Student: Which surface of the target, a PadR family transcriptional regulator from Acetobacter, does this nanobody cover?

Target: MAEPNLVQFRKGVLELCVLALLEHADAYGYEIANRLADAIDMGEGTIYPLMRRMQKEKVVVTYLVESPSGPPRKYYRLTEEGRQNLSRQKAAWTGFTRAVNAVLDAGQDGTS

Starting nanobody: QVQLVESGGGLVQAGGSLRLSCVVSGSVSSPIAAGWYRQAPGKQRELVAAIYSLGSTDYVDSVKGRFTISKDNAKKTVYLQMNSLKPEDTADYFCNLLLRGSRPRRVWGQGTQVTVSS

Here is the predicted structure of the unmutated complex.
């Protein structure tokens, strides 16, 4: 069972994870949700509202792709602004995690 | 220039199996999707199997459990394994890629004929 703190960490990185998935391939919502459920245990109820916001912010665009069963799939593609956003978020994440880990490691020395 | 060449079609008895191959030549980035379409005489072209960019697959109901789409990126090849073939599967089979590009566009092969006799 996920800890409440872990849920908050996951929410903080969810957009970065969606951007990273889309860097290498356009994908439809179900595939994105499945990949993130497998990787960071976040589901459709969280992913779809995020992707709607990302489209509104022009970080992604959408288009339809024919399917052999049921309605067409809505695909998401990273825009130029989205690629720049991804680059900035990656750098921010790297710096943030390095700083946090340094604080956690320093705490092992005891009182200061 | 991207080109698709299908092979593996032919005449087979009902209940038999065939494996179709679609070799991709030319310089192509990862496709958005790949699919197999079929067209019987006098009928509209039908998408029967698709494999999507993150690896999920889907099939038209009439072939579920009998057909399997797969890809081999190293060989630049898309496959359709067709098992338990029925006379109703008789058609020209066409490979298709949906390419990313600046806008999505489809590339088609010339097709390979599959004939299933009873």
């Amino acid at each position: 069972m996920a800890e409440p703190n872990l849920v908050q960490f996951r929410k903080g990185v969810l957009e970065l994870c969606v951007l990273a998935l889309l860097e290498h391939a356009d994908a439809y919502g179900y595939e994105i949700a499945n990949r993130l459920a497998d990787a960071i245990d976040m589901g459709e109820g969280t992913i779809y509202p995020l992707m709607r916001r990302m489209q509104k912010e022009k970080v992604v665009v959408t288009y339809l792709v024919e399917s052999p069963s049921g309605p067409p799939r809505k695909y998401y593609r990273l825009t130029e602004e989205g690629r720049q956003n991804l680059s900035r978020q990656k750098a921010a994440w790297t710096g943030f995690t390095r700083a946090v880990n340094a604080v956690l490691d320093a705490g092992q020395d005891g009182t200061s | 220039q991207v080109q698709l060449v299908e092979s593996g079609g032919g005449l087979v008895q009902a209940g038999g199996s065939l494996r179709l191959s679609c070799v991709v030549s030319g310089s192509v980035s990862s496709p958005i999707a790949a699919g197999w379409y079929r067209q019987a005489p006098g009928k509209q072209r039908e998408l029967v199997a698709a494999i999507y960019s993150l690896g999920s697959t889907d099939y038209v109901d009439s072939v579920k459990g009998r057909f399997t789409i797969s890809k081999d990126n190293a060989k630049k090849t898309v496959y359709l394994q067709m098992n338990s073939l029925k006379p109703e599967d008789t058609a020209d089979y066409f490979c298709n890629l949906l390419l990313r590009g600046s806008r999505p566009r489809r590339v088609w092969g010339q097709g390979t004929q599959v004939t299933v006799s009873s």

Tutor: It covers a helical patch around target Glu31, the loop carrying Asp26, strands bearing Tyr63, Arg73 and Tyr75, and the loop around Pro68. Numbering runs sequentially along each chain, without an antibody scheme. All structures and binding effects here are computed, not measured.

Student: The first trial mutates the nanobody's Tyr52 to Asp and Leu54 to Ile, both in CDR2. What happens?

Tutor: The pair is predicted to weaken binding greatly. Tyr52 originally rests against target Tyr28, Arg73 and Tyr75, and Leu54 against target Ala27 and Glu31. The variant cannot be placed reliably. Trading a packed ring for a small charged group may be costly, but neither mutation is tested alone.

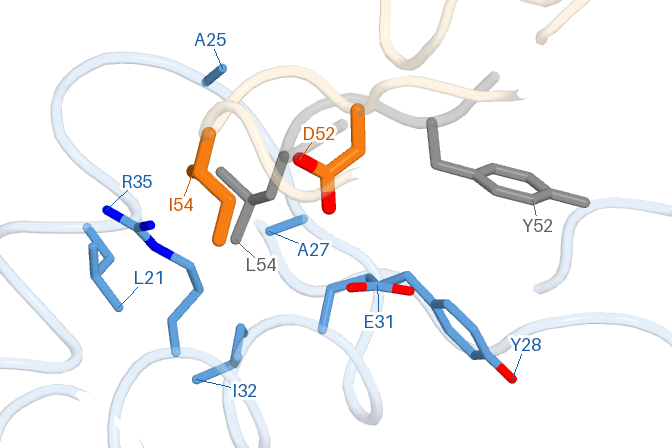
Tyr52 to Asp and Leu54 to Ile near target Ala27, Tyr28 and Glu31, with old side chains gray, new ones orange and target residues blue. Each close-up shows one of several predicted models, with close polar atoms joined by dashes; the text follows the consensus of the predictions, so the two can differ.

Student: What about Ile32 to Met in CDR1, with Tyr59 to Leu in CDR2?

Tutor: Predicted binding is about the same, so the start remains the working design. Methionine still lies against target Tyr63 and Tyr75, though without the backbone hydrogen bond to the latter. Leu59 gives up only a glancing contact with the target's Pro68 loop.

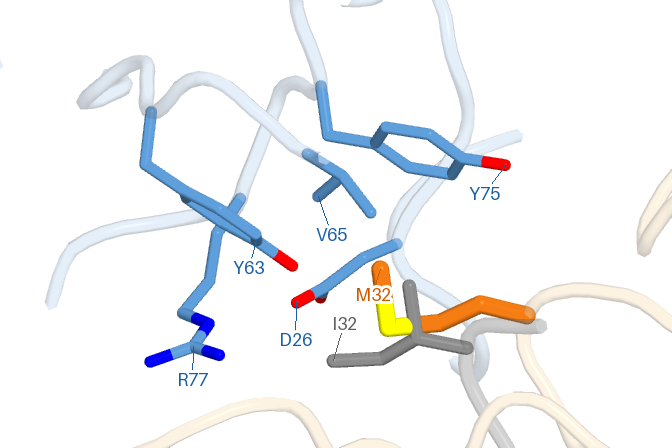
Binder Ile32 to Met beside target Tyr63 and Tyr75.

Student: And the binder's Ile32 to Val, with Ser56 to Thr in CDR2?

Tutor: This variant is predicted to bind better and becomes the working design. Both positions keep their partners, Val32 meeting target Tyr63 and Tyr75, and Thr56 bonding to target Glu31. Elsewhere, binder Ser30, Tyr52 and Arg100 gain hydrogen bonds to the target backbone, so these conservative mutations may together help the loops settle.

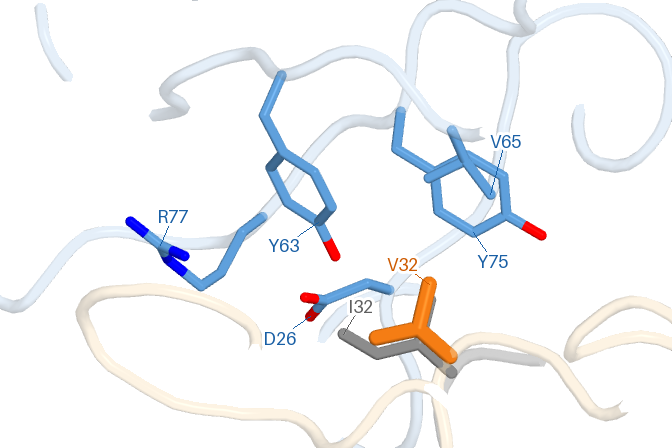
Binder Ile32 to Val beside target Tyr63 and Tyr75.

Student: How do Tyr59 to Trp and, in CDR3, Arg100 to Lys fare?

Tutor: They are expected to reduce affinity sharply. Lysine keeps the salt bridge to target Asp26 but loses arginine's hydrogen bonds to the backbone of target Leu22 and His24. Its single amine probably cannot replace the branched guanidinium group, although Trp59, which makes no lasting contact, may contribute.

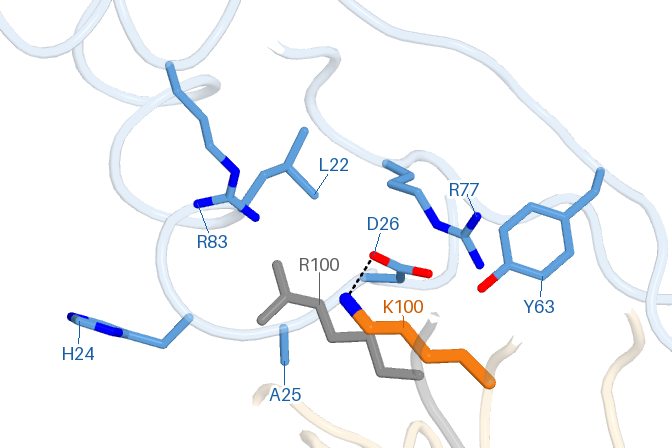
Arg100 to Lys near target Leu22, His24 and Asp26.

Student: What does Ser53 to Lys do in CDR2?

Tutor: It is predicted to impair binding severely. Serine hydrogen-bonds to target Glu31 and the backbone of target Asp26. No trustworthy pose emerges with lysine, which may be too long for this spot despite the nearby acids.

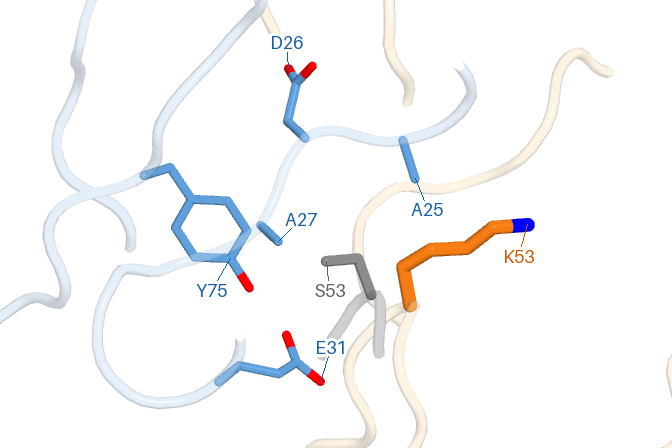
Ser53 to Lys among target Asp26, Glu31 and Tyr75.

Student: And Val32 to Thr?

Tutor: Expected affinity hardly changes, and valine stays. Threonine has a similar shape and touches the same two target tyrosines. It gains a hydrogen bond to Tyr63 while losing the backbone bond to Tyr75, plausibly an even trade.

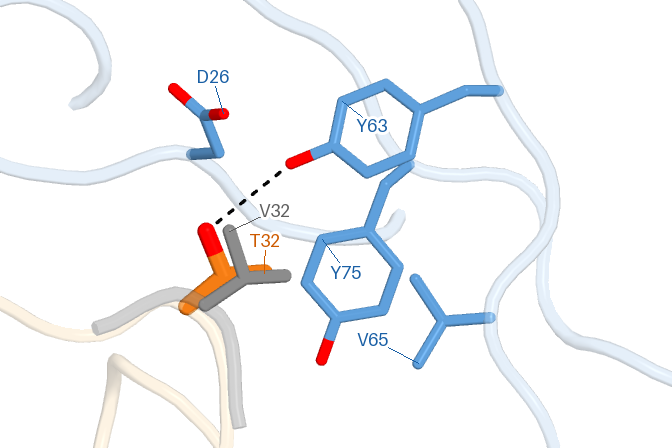
Val32 to Thr beside target Tyr63 and Tyr75.

Student: What comes of Tyr52 to Leu?

Tutor: The variant is predicted to bind far worse. Leucine still reaches target Tyr28 and Arg73, but loses the contact with target Tyr75 and the bond to the target's Glu66 backbone. A broad, flat ring seems to fill this aromatic patch better than a branched chain.

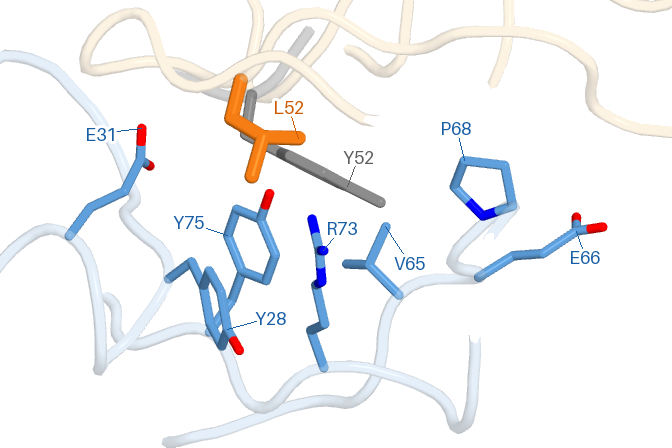
Tyr52 to Leu among target Tyr28, Arg73 and Tyr75.

Student: How about Leu54 to Asp with Asp58 to Asn, both in CDR2?

Tutor: Together they are predicted to weaken binding greatly, and their pose is uncertain. Asp54 would put a negative charge where leucine touches target Glu31, while neutral Asn58 cannot keep the salt bridge to target Arg73. Either could be responsible.

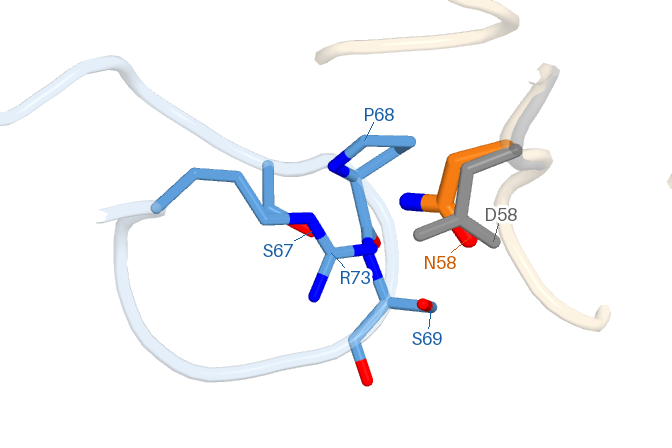
Asp58 to Asn near target Ser69 and Arg73, with the variant laid onto the earlier design's pose.

Student: And Thr56 to His with Asp58 to Leu?

Tutor: These are expected to reduce affinity steeply. His56 keeps the backbone bond to target Glu31 but loses the side-chain one. Leu58 merely grazes target Arg73, giving up the salt bridge and the hydrogen bonds to target Ser67 and Ser69. Both polar losses may matter.

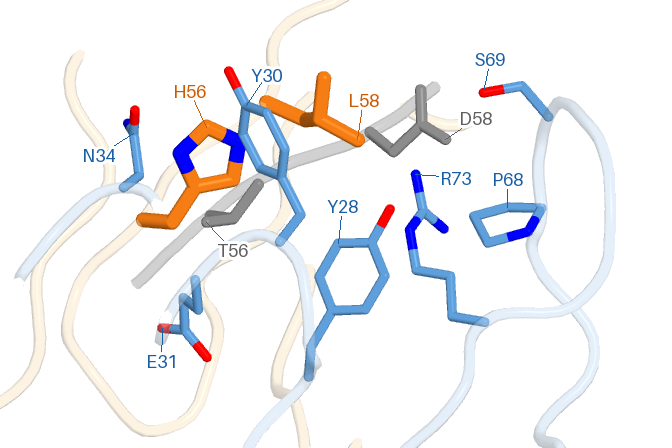
Thr56 to His and Asp58 to Leu near target Glu31, Ser69 and Arg73.

Student: What about Tyr52 to Phe, with Arg103 to Glu in CDR3?

Tutor: The pair is predicted to strengthen binding, and both join the working design. Without the hydroxyl, position 52 no longer bonds to the target's Glu66 backbone, but its ring keeps its partners and adds target Ser67. Position 103 has no stable target contact before or after, and the credit cannot be divided.

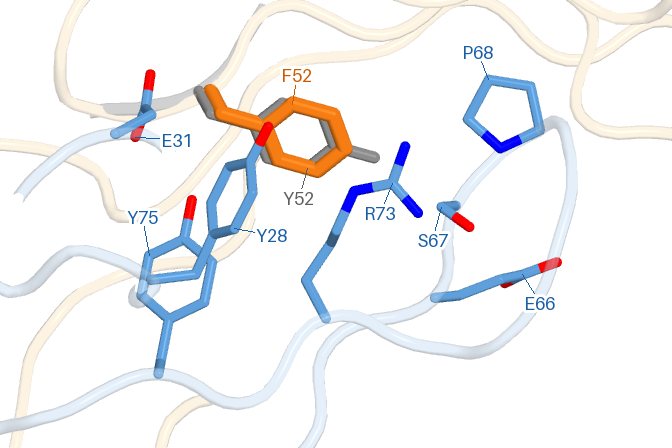
Tyr52 to Phe among target Tyr28, Ser67, Arg73 and Tyr75.

Student: What does Tyr59 to His do?

Tutor: It is predicted to improve binding and is carried forward. Both side chains only brush target Pro68 and Ser69, so the contacts do not explain the gain.

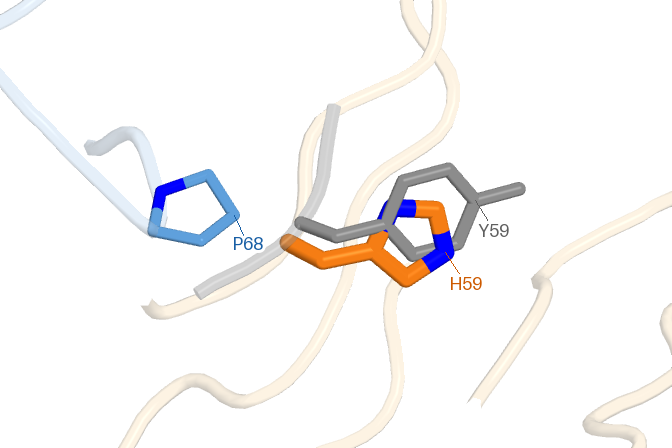
Tyr59 to His near target Pro68.

Student: And Ala50 to Trp in CDR2?

Tutor: That design is predicted to bind much worse. Alanine sits against target Pro68. Tryptophan adds contacts with target Glu66 and Ser67, yet binder Arg100 loses its bonds to the backbone of target Leu22 and Glu23. The added bulk may shift the whole nanobody.

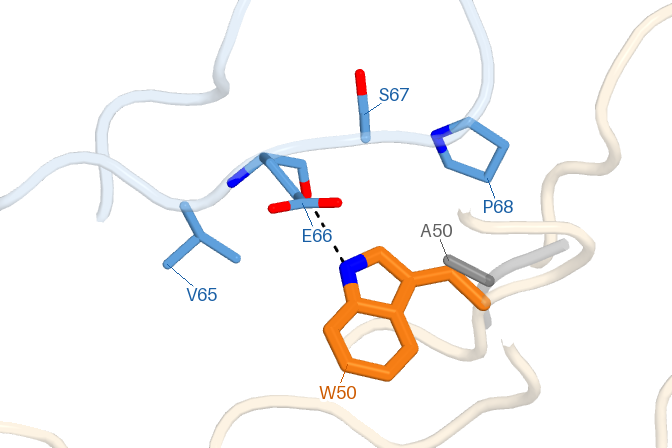
Ala50 to Trp beside target Glu66, Ser67 and Pro68.

Student: How does Ser53 to Thr fare?

Tutor: It is expected to reduce affinity. Threonine adds packing against target Ala25 and Asp26 and a bond to target Tyr75, but loses serine's bond to target Glu31. Even an extra methyl may redirect the hydroxyl here.

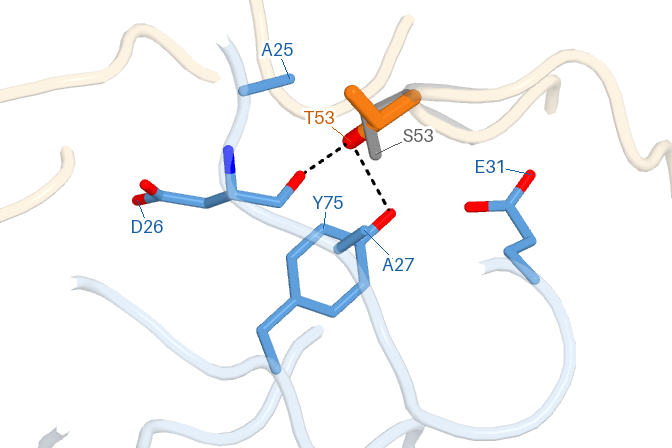
Ser53 to Thr among target Asp26, Glu31 and Tyr75.

Student: What about His59 to Tyr, with Ser102 to Tyr in CDR3?

Tutor: This is predicted to impair binding. Position 59 still only skims the target, but undoing the earlier gain probably costs something. Tyr102 also loses the backbone hydrogen bond that Ser102 makes to target Arg77.

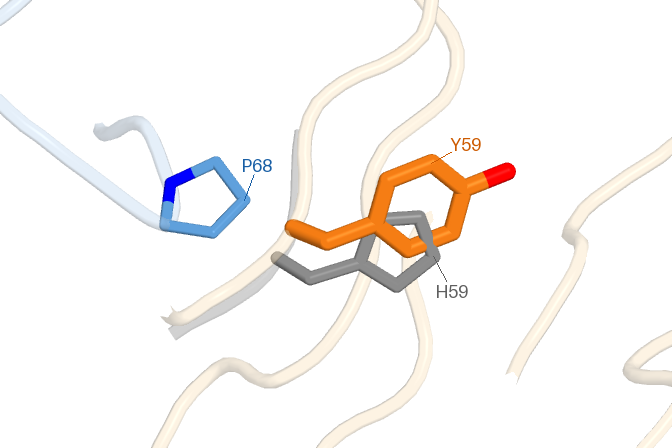
His59 to Tyr near target Pro68.

Student: And Asp58 to Glu with Ser102 to Tyr?

Tutor: They are predicted to weaken binding greatly. Glu58 keeps the salt bridge to target Arg73 but leaves target Pro68 and Ser69 for Tyr28, while Tyr102 loses hold of target Arg77. Length may matter as well as charge at 58, though this trial does not isolate it.

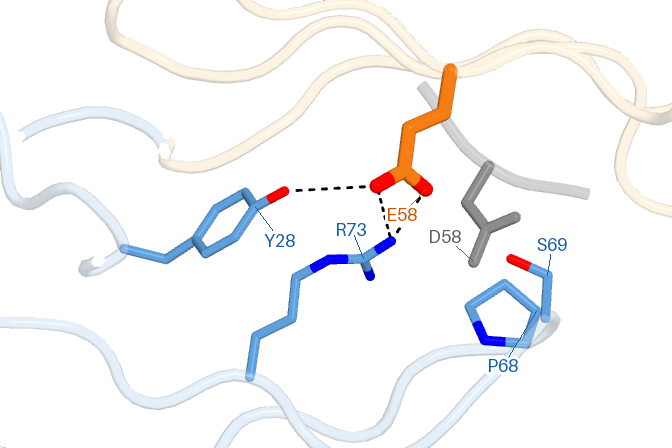
Asp58 to Glu near target Tyr28, Pro68, Ser69 and Arg73.

Student: What happens with Gly55 to Arg in CDR2?

Tutor: The variant is predicted to bind worse. The backbone bond to target Glu31 persists, so the contacts offer no explanation. Perhaps the loop favors a backbone shape that glycine adopts more easily.

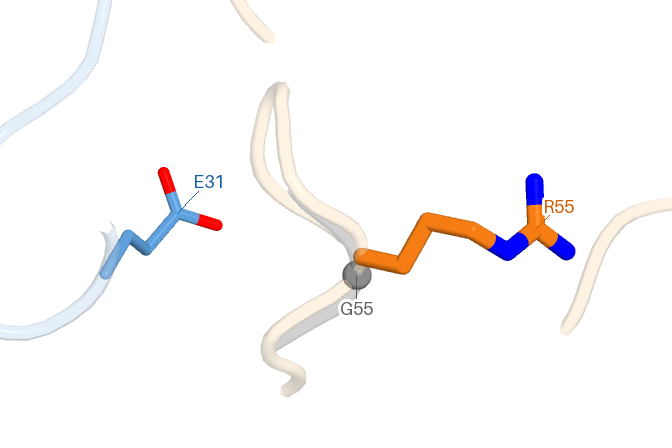
Gly55 to Arg beside target Glu31.

Student: How about Leu54 to Ala with Thr56 to Leu?

Tutor: They are expected to reduce affinity drastically, leaving no dependable pose. Alanine would shed much of leucine's packing against target Leu21, Ala27, Glu31 and Arg35, and Leu56 has no hydroxyl to offer Glu31. Either loss could loosen the loop.

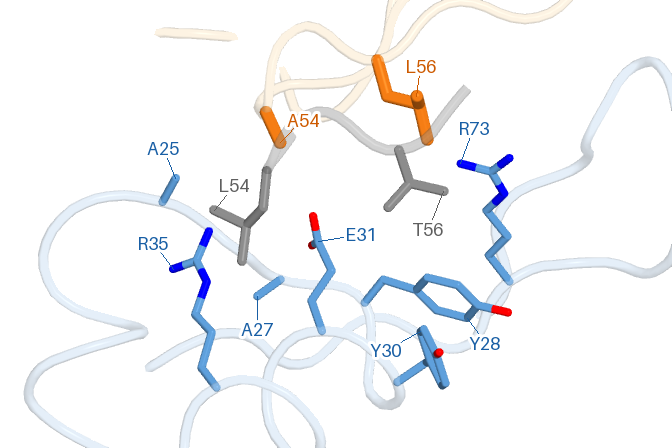
Leu54 to Ala and Thr56 to Leu near target Ala27, Glu31 and Arg35.

Student: And Val32 to Phe with His59 to Met?

Tutor: This pair is predicted to impair binding severely. Phe32 loses valine's contacts with target Tyr63 and Tyr75, and binder Ser30 comes away from target His24 and Ala25. Met59 stays peripheral. The ring may be too large, though methionine's share is unknown.

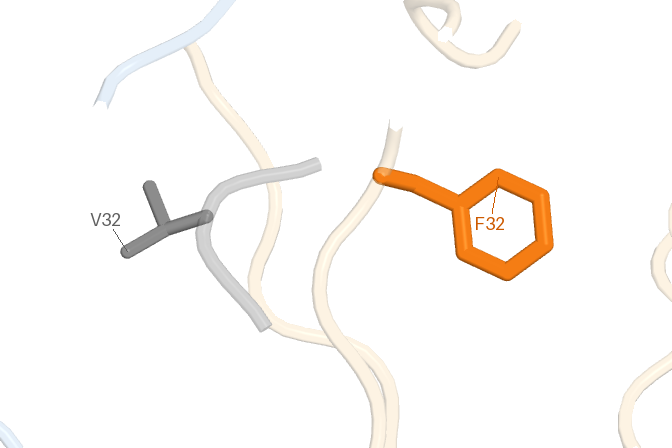
Val32 to Phe, with the old binder laid onto the new pose.

Student: Which design is best overall?

Tutor: The one carrying Ile32 to Val, Tyr52 to Phe, Ser56 to Thr, Tyr59 to His and Arg103 to Glu. It is predicted to bind far better than the start, with a confidently modelled interface.

Its sequence: QVQLVESGGGLVQAGGSLRLSCVVSGSVSSPVAAGWYRQAPGKQRELVAAIFSLGTTDHVDSVKGRFTISKDNAKKTVYLQMNSLKPEDTADYFCNLLLRGSEPRRVWGQGTQVTVSS

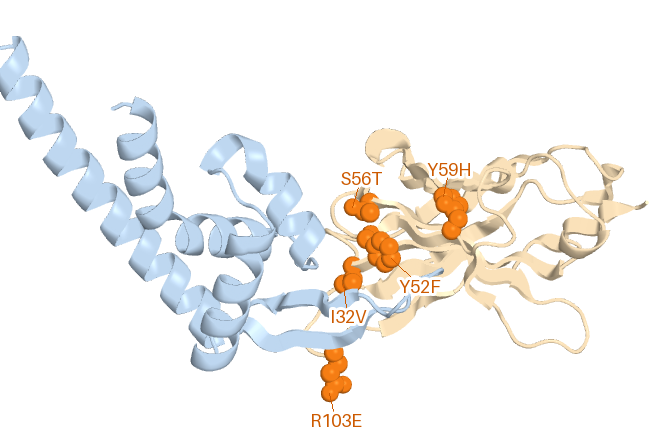
The final complex, with the target pale blue, the binder pale orange and side chains that differ from the start as orange spheres.

Student: So what does this target want from a binder?

Tutor: The predictions favor a closely fitted CDR2. That means an aromatic ring at 52 against target Tyr28, Arg73 and Tyr75, and a small residue at 50 beside target Pro68. Binder Ser53, Leu54, Gly55 and Thr56 surround target Glu31 with hydrogen bonds, with leucine adding nonpolar packing, while the short, acidic Asp58 engages target Ser69 and Arg73.

Beyond that loop, they favor a modest side chain at binder position 32 against target Tyr63 and Tyr75, and arginine at 100 for target Asp26 and the nearby backbone. Histidine is preferred to tyrosine at 59 for unclear reasons. The preferences at 54, 56, 58 and 100, and the size limit at 32, rest on paired mutations and are less certain.

The predictions argue against bulk at 32, 50 and 53, losing the ring at 52, arginine at 55, and giving up the polar links to target Glu31 and Arg73.